Student: Which surface of the bacterial chemotaxis histidine kinase CheA does this nanobody cover?

Target: MTNENIKIIFAEDDDLTREMYSVKFHIDGFDIVSVRSGKEALKSIENRIPDVIVSDIVMPDGDGLFLLEKVKDKSETKKIPFIVLTNLFSDEDKKEALALGADEYLVKADTTPKNLVEKVKNIIKNK

Starting nanobody: EVQLVESGGGVVQPGGSLRLSCVASRIDFEYSSMAWYRQTPGNQRDWLATIAGGGRKAYADSVKGRFTVSRDNAKNTVYLQMNSLRPEDTALYYCRDSDYLYWGQGTLVTVSS

Predicted starting complex, target first:
Amino acid sequence: MTNENIKIIFAEDDDLTREMYSVKFHIDGFDIVSVRSGKEALKSIENRIPDVIVSDIVMPDGDGLFLLEKVKDKSETKKIPFIVLTNLFSDEDKKEALALGADEYLVKADTTPKNLVEKVKNIIKNK
Amino acid sequence: EVQLVESGGGVVQPGGSLRLSCVASRIDFEYSSMAWYRQTPGNQRDWLATIAGGGRKAYADSVKGRFTVSRDNAKNTVYLQMNSLRPEDTALYYCRDSDYLYWGQGTLVTVSS
Repeated sequence: MTNENIKIIFAEDDDLTREMYSVKFHIDGFDIVSVRSGKEALKSIENRIPDVIVSDIVMPDGDGLFLLEKVKDKSETKKIPFIVLTNLFSDEDKKEALALGADEYLVKADTTPKNLVEKVKNIIKNK
Repeated sequence: EVQLVESGGGVVQPGGSLRLSCVASRIDFEYSSMAWYRQTPGNQRDWLATIAGGGRKAYADSVKGRFTVSRDNAKNTVYLQMNSLRPEDTALYYCRDSDYLYWGQGTLVTVSS
């Protein structure tokens, strides 16, 4: 399996955080599109279907749970693995996201760019 | 600035019903996920229900089938309809917006015979 044809949408509103994770995916050869909001992510998804969506929860102009609902409500996108990557670390916030249909929940404090890439590879392999 | 104002709490008998309301000011409400939590003394807040901007809902197992979350985007309001109330539902109830940082004063629900 190679990274070259794996398409990722990465939604994160903080410029430095978005760049940090995106650079690692780019270096490792992924086809990554990085956006600042849930609405921008939806527009990007409509243009091309990704293999994985990685999204923060707290974002302007469509939060990550808004994005999650839109993805899960459509037959053409509902099977795309949806990874939450967020600063929200409580068990209750994780329960909420998983109950709405998130496939994985990762806390940024525990997740380096390398760790995130490894998680994405594993999800793609097990798809 | 985001303000969240919960209301509708009160004293009710077991098996009874209450409807809670939460008015959210000055947010882009239709794109924001809204949630209800509750807290008893000495414990952390427990997640109960969430309704995303487009209407998708999820519930904690403890309230599924008894509680219904809804929203009225024209009024910037989220509701929690609580049915078949039990003494263990006694708590201070909070709504939360998509920022996860702001909590209102809450509204007290007491279920006792």

Tutor: A largely acidic patch, where CheA's D63, E69, D73, E92, D93 and E96 accompany the hydrophobic L65, F66 and L100. All structures and binding effects here are computed, not measured. Numbering is sequential along each chain, not an antibody scheme. Each variant mutates the template, the best nanobody so far.

Student: How does G to P at position 53 affect the favourability of binding?

Tutor: It is predicted to drop sharply. In CDR2, the backbone of G53 hydrogen-bonds to CheA's E69; with proline, no reliable binding arrangement emerges. Proline lacks an amide hydrogen and restricts the backbone, which may distort this turn.

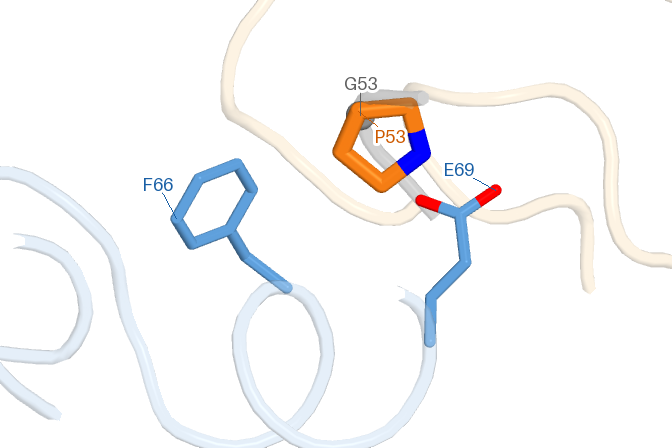
G to P at position 53 near CheA's F66 and E69, with the old residue gray, the new orange and target residues blue. Here and below, any dashes link polar atoms that lie close in one sampled model; the text goes by what most predictions agree on, which may be fewer bonds.

Student: Does G to L at position 53 tend to improve or spoil binding?

Tutor: It spoils predicted binding badly, and the nanobody again has no dependable placement. Leucine keeps the amide hydrogen, so glycine's smallness or flexibility may be what matters.

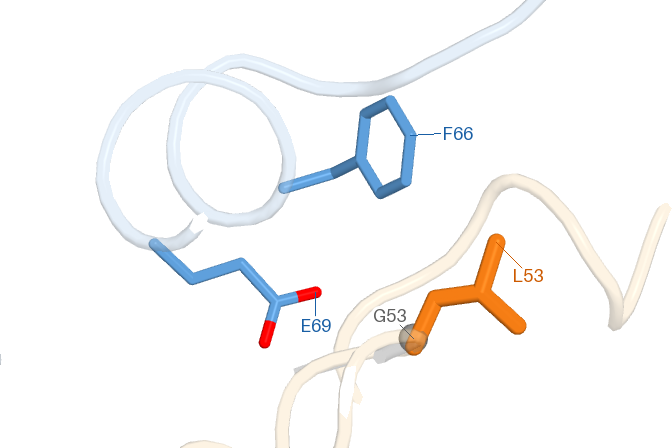
G to L at position 53, overlaid on the template's pose near CheA's F66 and E69.

Student: Is R to L at position 56 an improvement?

Tutor: No, a large predicted regression. CDR2's R56 forms a salt bridge with CheA's D73, lies against E69, K72 and L100, and hydrogen-bonds to E69 and the L100 backbone. Leucine cannot supply arginine's polar side-chain bonds, and its own contacts are uncertain.

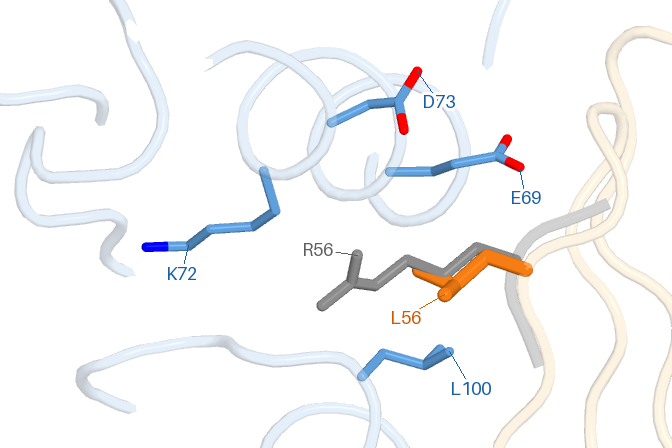
R to L at position 56, with CheA's E69, K72, D73 and L100.

Student: What's the verdict on R to Y at position 56?

Tutor: Unfavourable, with far weaker binding expected and no trustworthy model of the complex. Tyrosine offers bulk and a hydroxyl, but apparently these cannot replace a flexible, positively charged side chain.

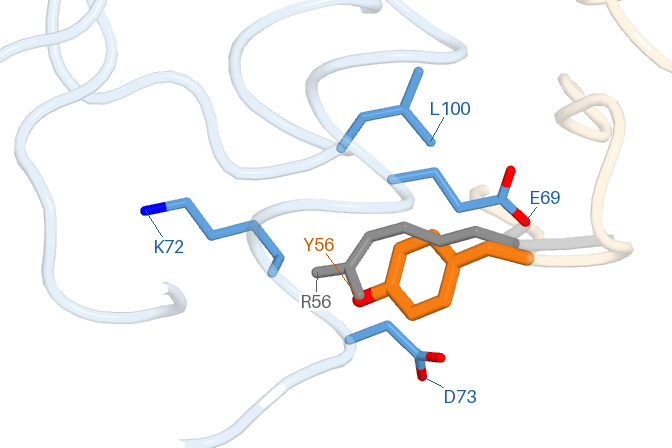
R to Y at position 56, with CheA's E69, K72, D73 and L100.

Student: After G to K at position 54, does the nanobody attach better?

Tutor: No, it is predicted to attach much less well. The backbone of G54 also bonds to CheA's E69. Lysine might seem to suit that acid, but no convincing pose results, perhaps because the turn needs glycine here too.

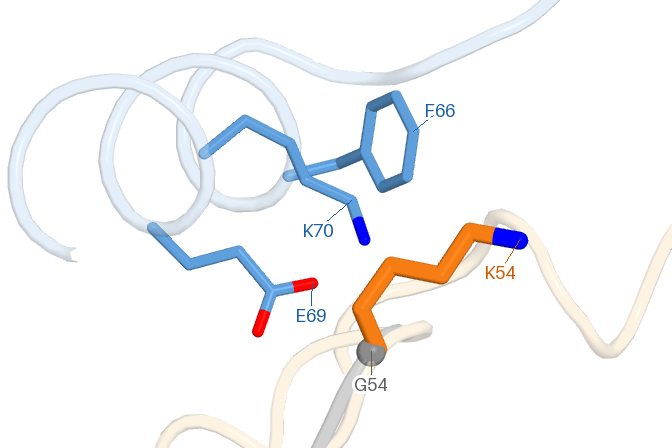
G to K at position 54, overlaid on the template's pose near CheA's F66, E69 and K70.

Student: What does A to K at position 52 do to affinity?

Tutor: Predicted affinity falls steeply. CDR2's A52 rests against CheA's E69, where a long side chain may not fit. The modelled complex is too uncertain to confirm that.

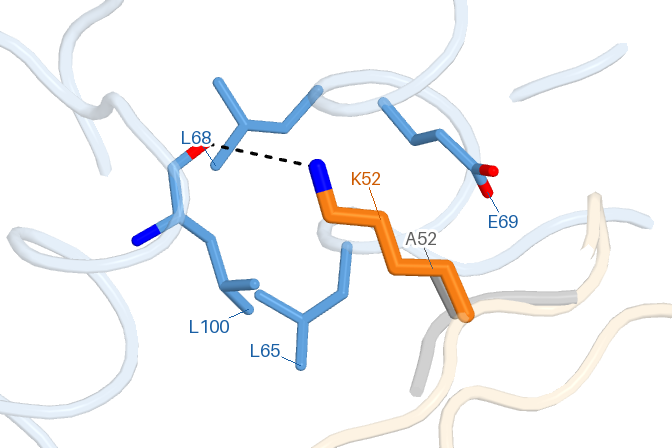
A to K at position 52, with CheA's L65, L68, E69 and L100.

Student: Does S to R at position 33 help or harm binding?

Tutor: It harms modelled binding greatly. CDR1's S33 hydrogen-bonds to CheA's D63 through both backbone and side chain, and touches L65. Arginine keeps the L65 contact and trades those bonds for a salt bridge. Meanwhile the nanobody's Y31 leaves CheA's K39 and F66, and framework Y37 loses its bond to CheA's D93, suggesting that the bulk disturbs the fit.

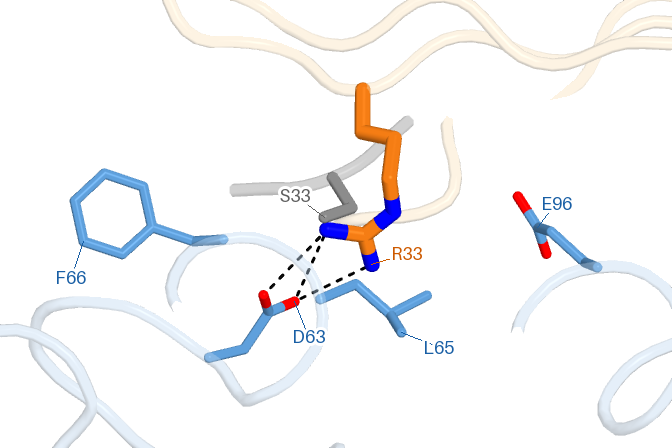
S to R at position 33, with CheA's D63, L65, F66 and E96.

Student: Does S to K at position 98 represent an improvement?

Tutor: Yes, a predicted improvement, and it becomes the template. CDR3's S98 simply touches CheA's D63; lysine also reaches L65 and forms a salt bridge with E96. Its length and charge probably suit this acidic spot, outweighing the loss of the nanobody's Y37, G53 and R96 bonds to CheA's D93, E69 and E96, respectively.

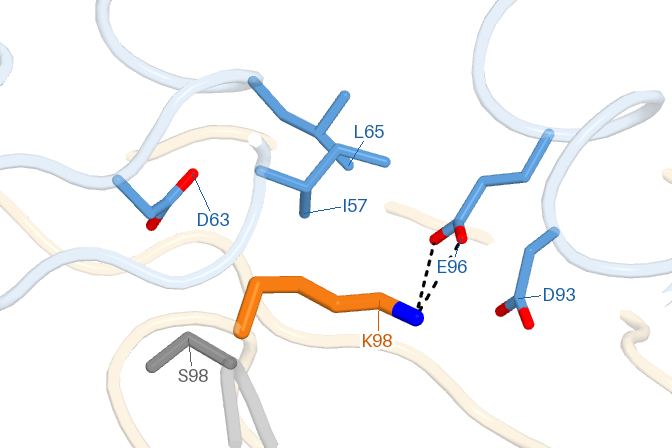
S to K at position 98, with CheA's I57, D63, L65, D93 and E96.

Student: What's the verdict on A to L at position 52?

Tutor: Strongly unfavourable for predicted binding. Alanine touches CheA's E69, and leucine adds L65 and L100, but the nanobody's K98 loses contact with CheA's D63. Since lysine also fares poorly at 52, space is probably limited.

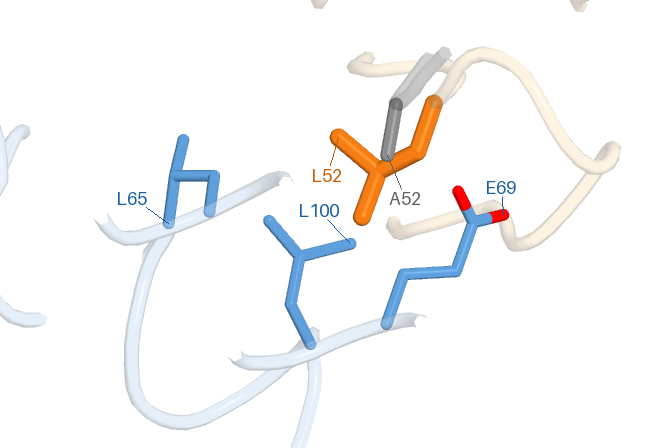
A to L at position 52, with CheA's L65, E69 and L100.

Student: With K to T at position 57, does the nanobody hold on better?

Tutor: No, it is expected to hold about as before, so the template stays. Either residue at this CDR2 position only grazes CheA's L100, which may explain the indifference.

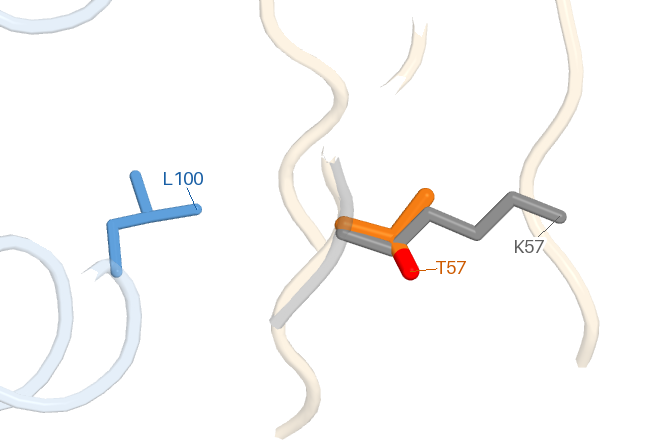
K to T at position 57, with CheA's L100.

Student: How is the favourability of binding affected by D to S at position 99?

Tutor: It goes up in the prediction, and this mutation joins K98 in the template. CDR3's D99 holds a negative charge close to CheA's D63. Neutral serine hydrogen-bonds to that acid instead, plausibly turning repulsion into attraction.

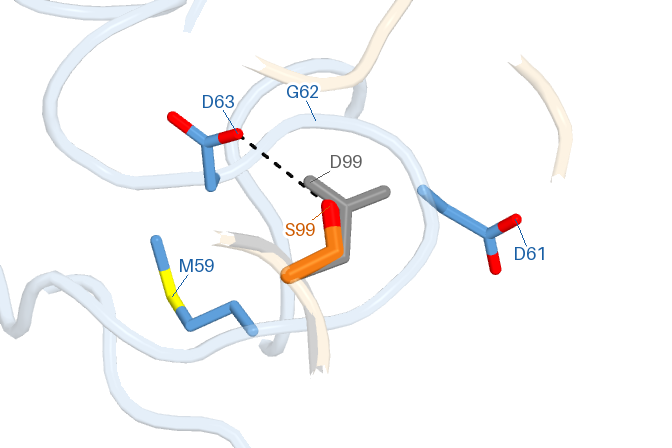
D to S at position 99, with CheA's M59, D61, G62 and D63.

Student: Does Y to F at position 31 improve or spoil binding?

Tutor: It seems to do neither in the model, and the template keeps tyrosine. Both rings in CDR1 lie against CheA's K39 and F66, so the hydroxyl looks dispensable. A new bond between the nanobody's backbone and that of CheA's D63 brings no clear benefit.

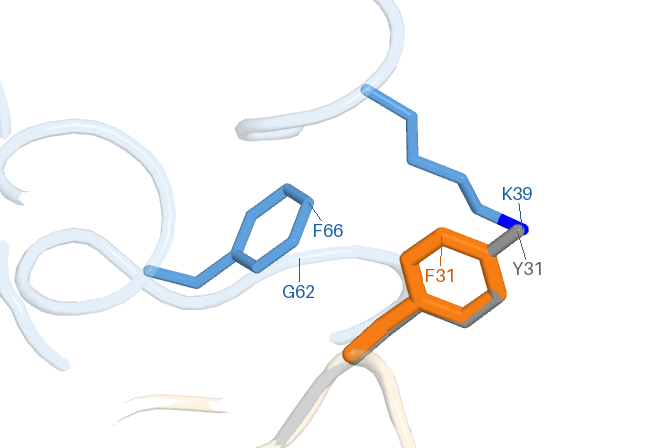
Y to F at position 31, with CheA's K39, G62 and F66.

Student: Is K to R at position 98 an improvement?

Tutor: No, a predicted regression. Arginine keeps lysine's partners and adds contact with CheA's I57 and a salt bridge to D93. However, the nanobody's S99 loses its hydrogen bond to CheA's D63, which may cost more than the additions return.

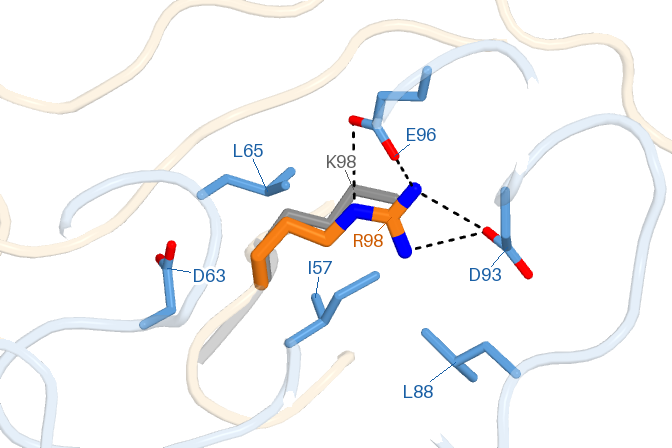
K to R at position 98, with CheA's I57, D63, L65, D93 and E96.

Student: What's the verdict on R to E at position 56?

Tutor: Unfavourable, with weaker computed binding. Glutamate retains the contacts with CheA's E69 but gives up those with D73 and L100. With leucine and tyrosine also failing, arginine's combination of reach and positive charge appears important.

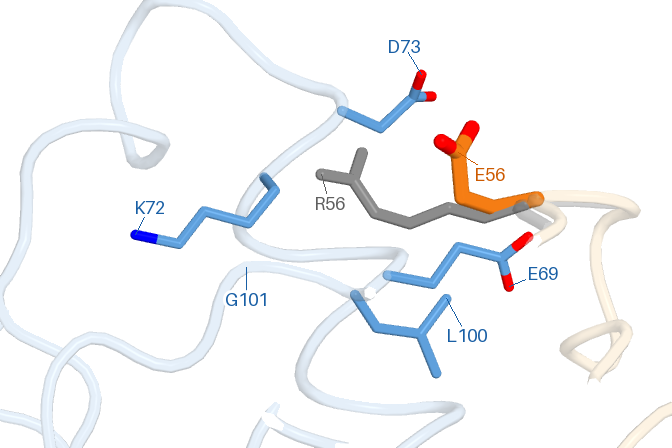
R to E at position 56, with CheA's E69, K72, D73 and L100.

Student: On the current template, does S to R at position 33 make the nanobody attach better?

Tutor: No, its predicted attachment is far poorer. Serine's hydrogen bonds to CheA's D63 and the F66 backbone give way to a D63 salt bridge, and the nanobody shifts. New salt bridges form to CheA's E92 and K95, but apparently cannot make up for the altered fit.

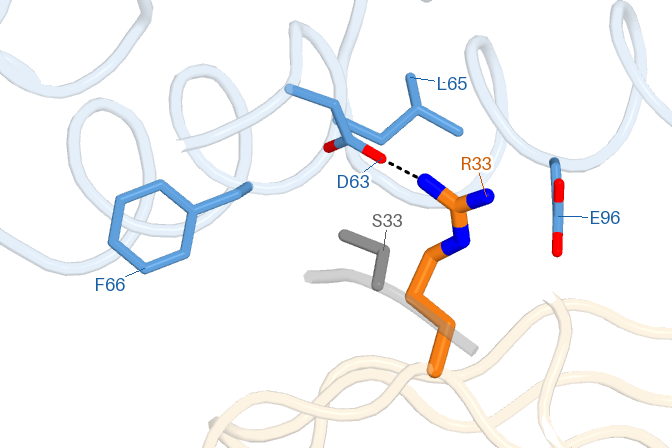
S to R at position 33, with CheA's D63, L65, F66 and E96.

Student: How does T to S at position 50 affect affinity?

Tutor: Predicted affinity is essentially unaffected, so threonine stays in CDR2. Serine preserves the hydrogen bond to CheA's E96 but loses contact with L100. New salt bridges from the nanobody's R96 and K98 to CheA's D93 may offset that.

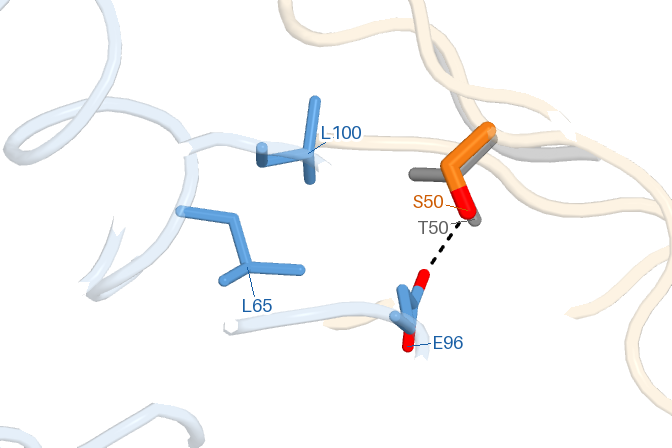
T to S at position 50, with CheA's L65, E96 and L100.

Student: Does G to K at position 53 tend to help or spoil binding?

Tutor: It spoils modelled binding severely. Glycine now only brushes CheA's E69. Lysine leans on F66 instead, while the nanobody's S33, W47 and S99 lose contacts with CheA's L65, E92 and D63, respectively. As with proline and leucine, the likely problem is fitting a side chain into this turn.

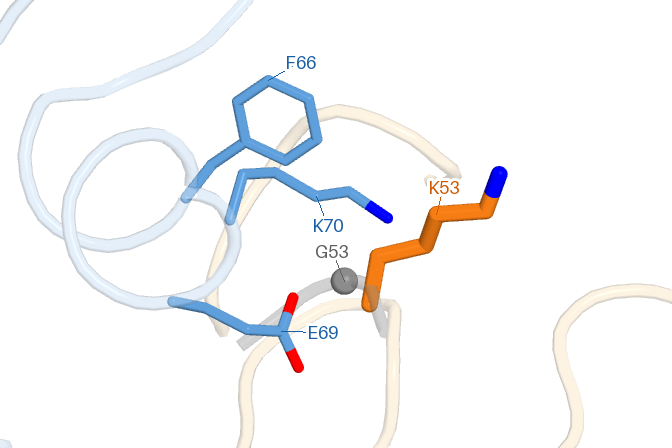
G to K at position 53, with CheA's F66, E69 and K70.

Student: Does E to W at position 30 represent an improvement?

Tutor: No; predicted binding is neither better nor worse, and the template stands. Both side chains in CDR1 scarcely reach CheA's F66, so the large ring seems to find little to engage.

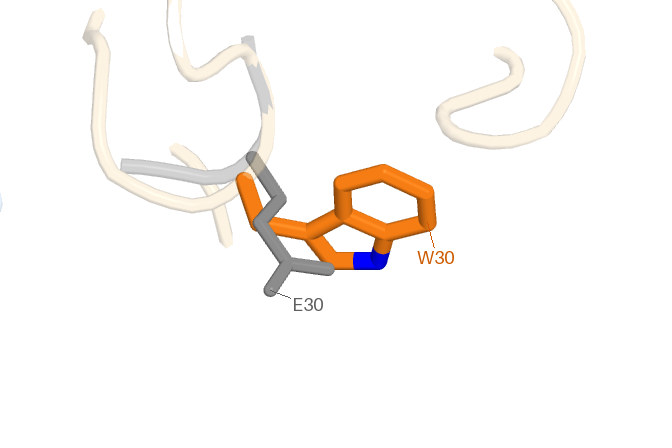
E to W at position 30, with no CheA residue near enough to draw.

Student: Which design is best overall?

Tutor: The one combining S to K at position 98 with D to S at position 99. It is predicted to bind far better than the start, with a confidently modelled interface.

Final nanobody: EVQLVESGGGVVQPGGSLRLSCVASRIDFEYSSMAWYRQTPGNQRDWLATIAGGGRKAYADSVKGRFTVSRDNAKNTVYLQMNSLRPEDTALYYCRDKSYLYWGQGTLVTVSS

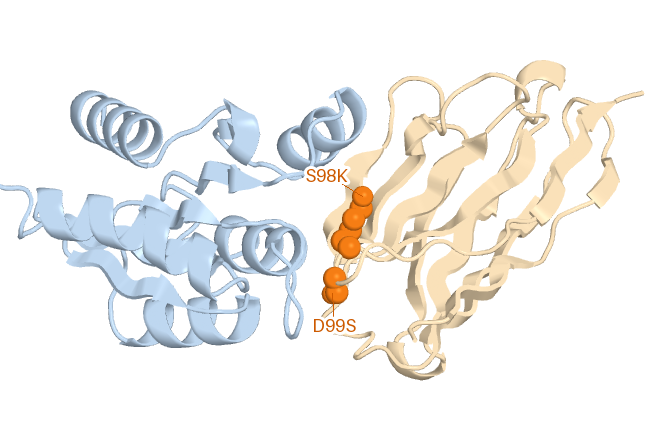
The final complex, with CheA pale blue, the nanobody pale orange and the mutated side chains as orange spheres.

Student: What does this target want from a binder?

Tutor: The predictions favour a CDR3 that complements CheA's acids: lysine at 98 pairing with E96, and neutral serine at 99 bonding to D63. In CDR2, they favour small A52 and glycines at 53 and 54 beside CheA's E69, plus arginine at 56 reaching its D73 and L100. Small hydroxyl side chains suit nanobody positions 33 and 50, and either aromatic tested serves at 31. Framework W47 rests on CheA's E92 and E96, though no variant tests it.

They disfavour bulk at nanobody positions 33 and 52 to 54, acids at 56 or 99, and arginine in place of K98. Even on this acidic surface, added positive charge is expected to help only where the side chain fits.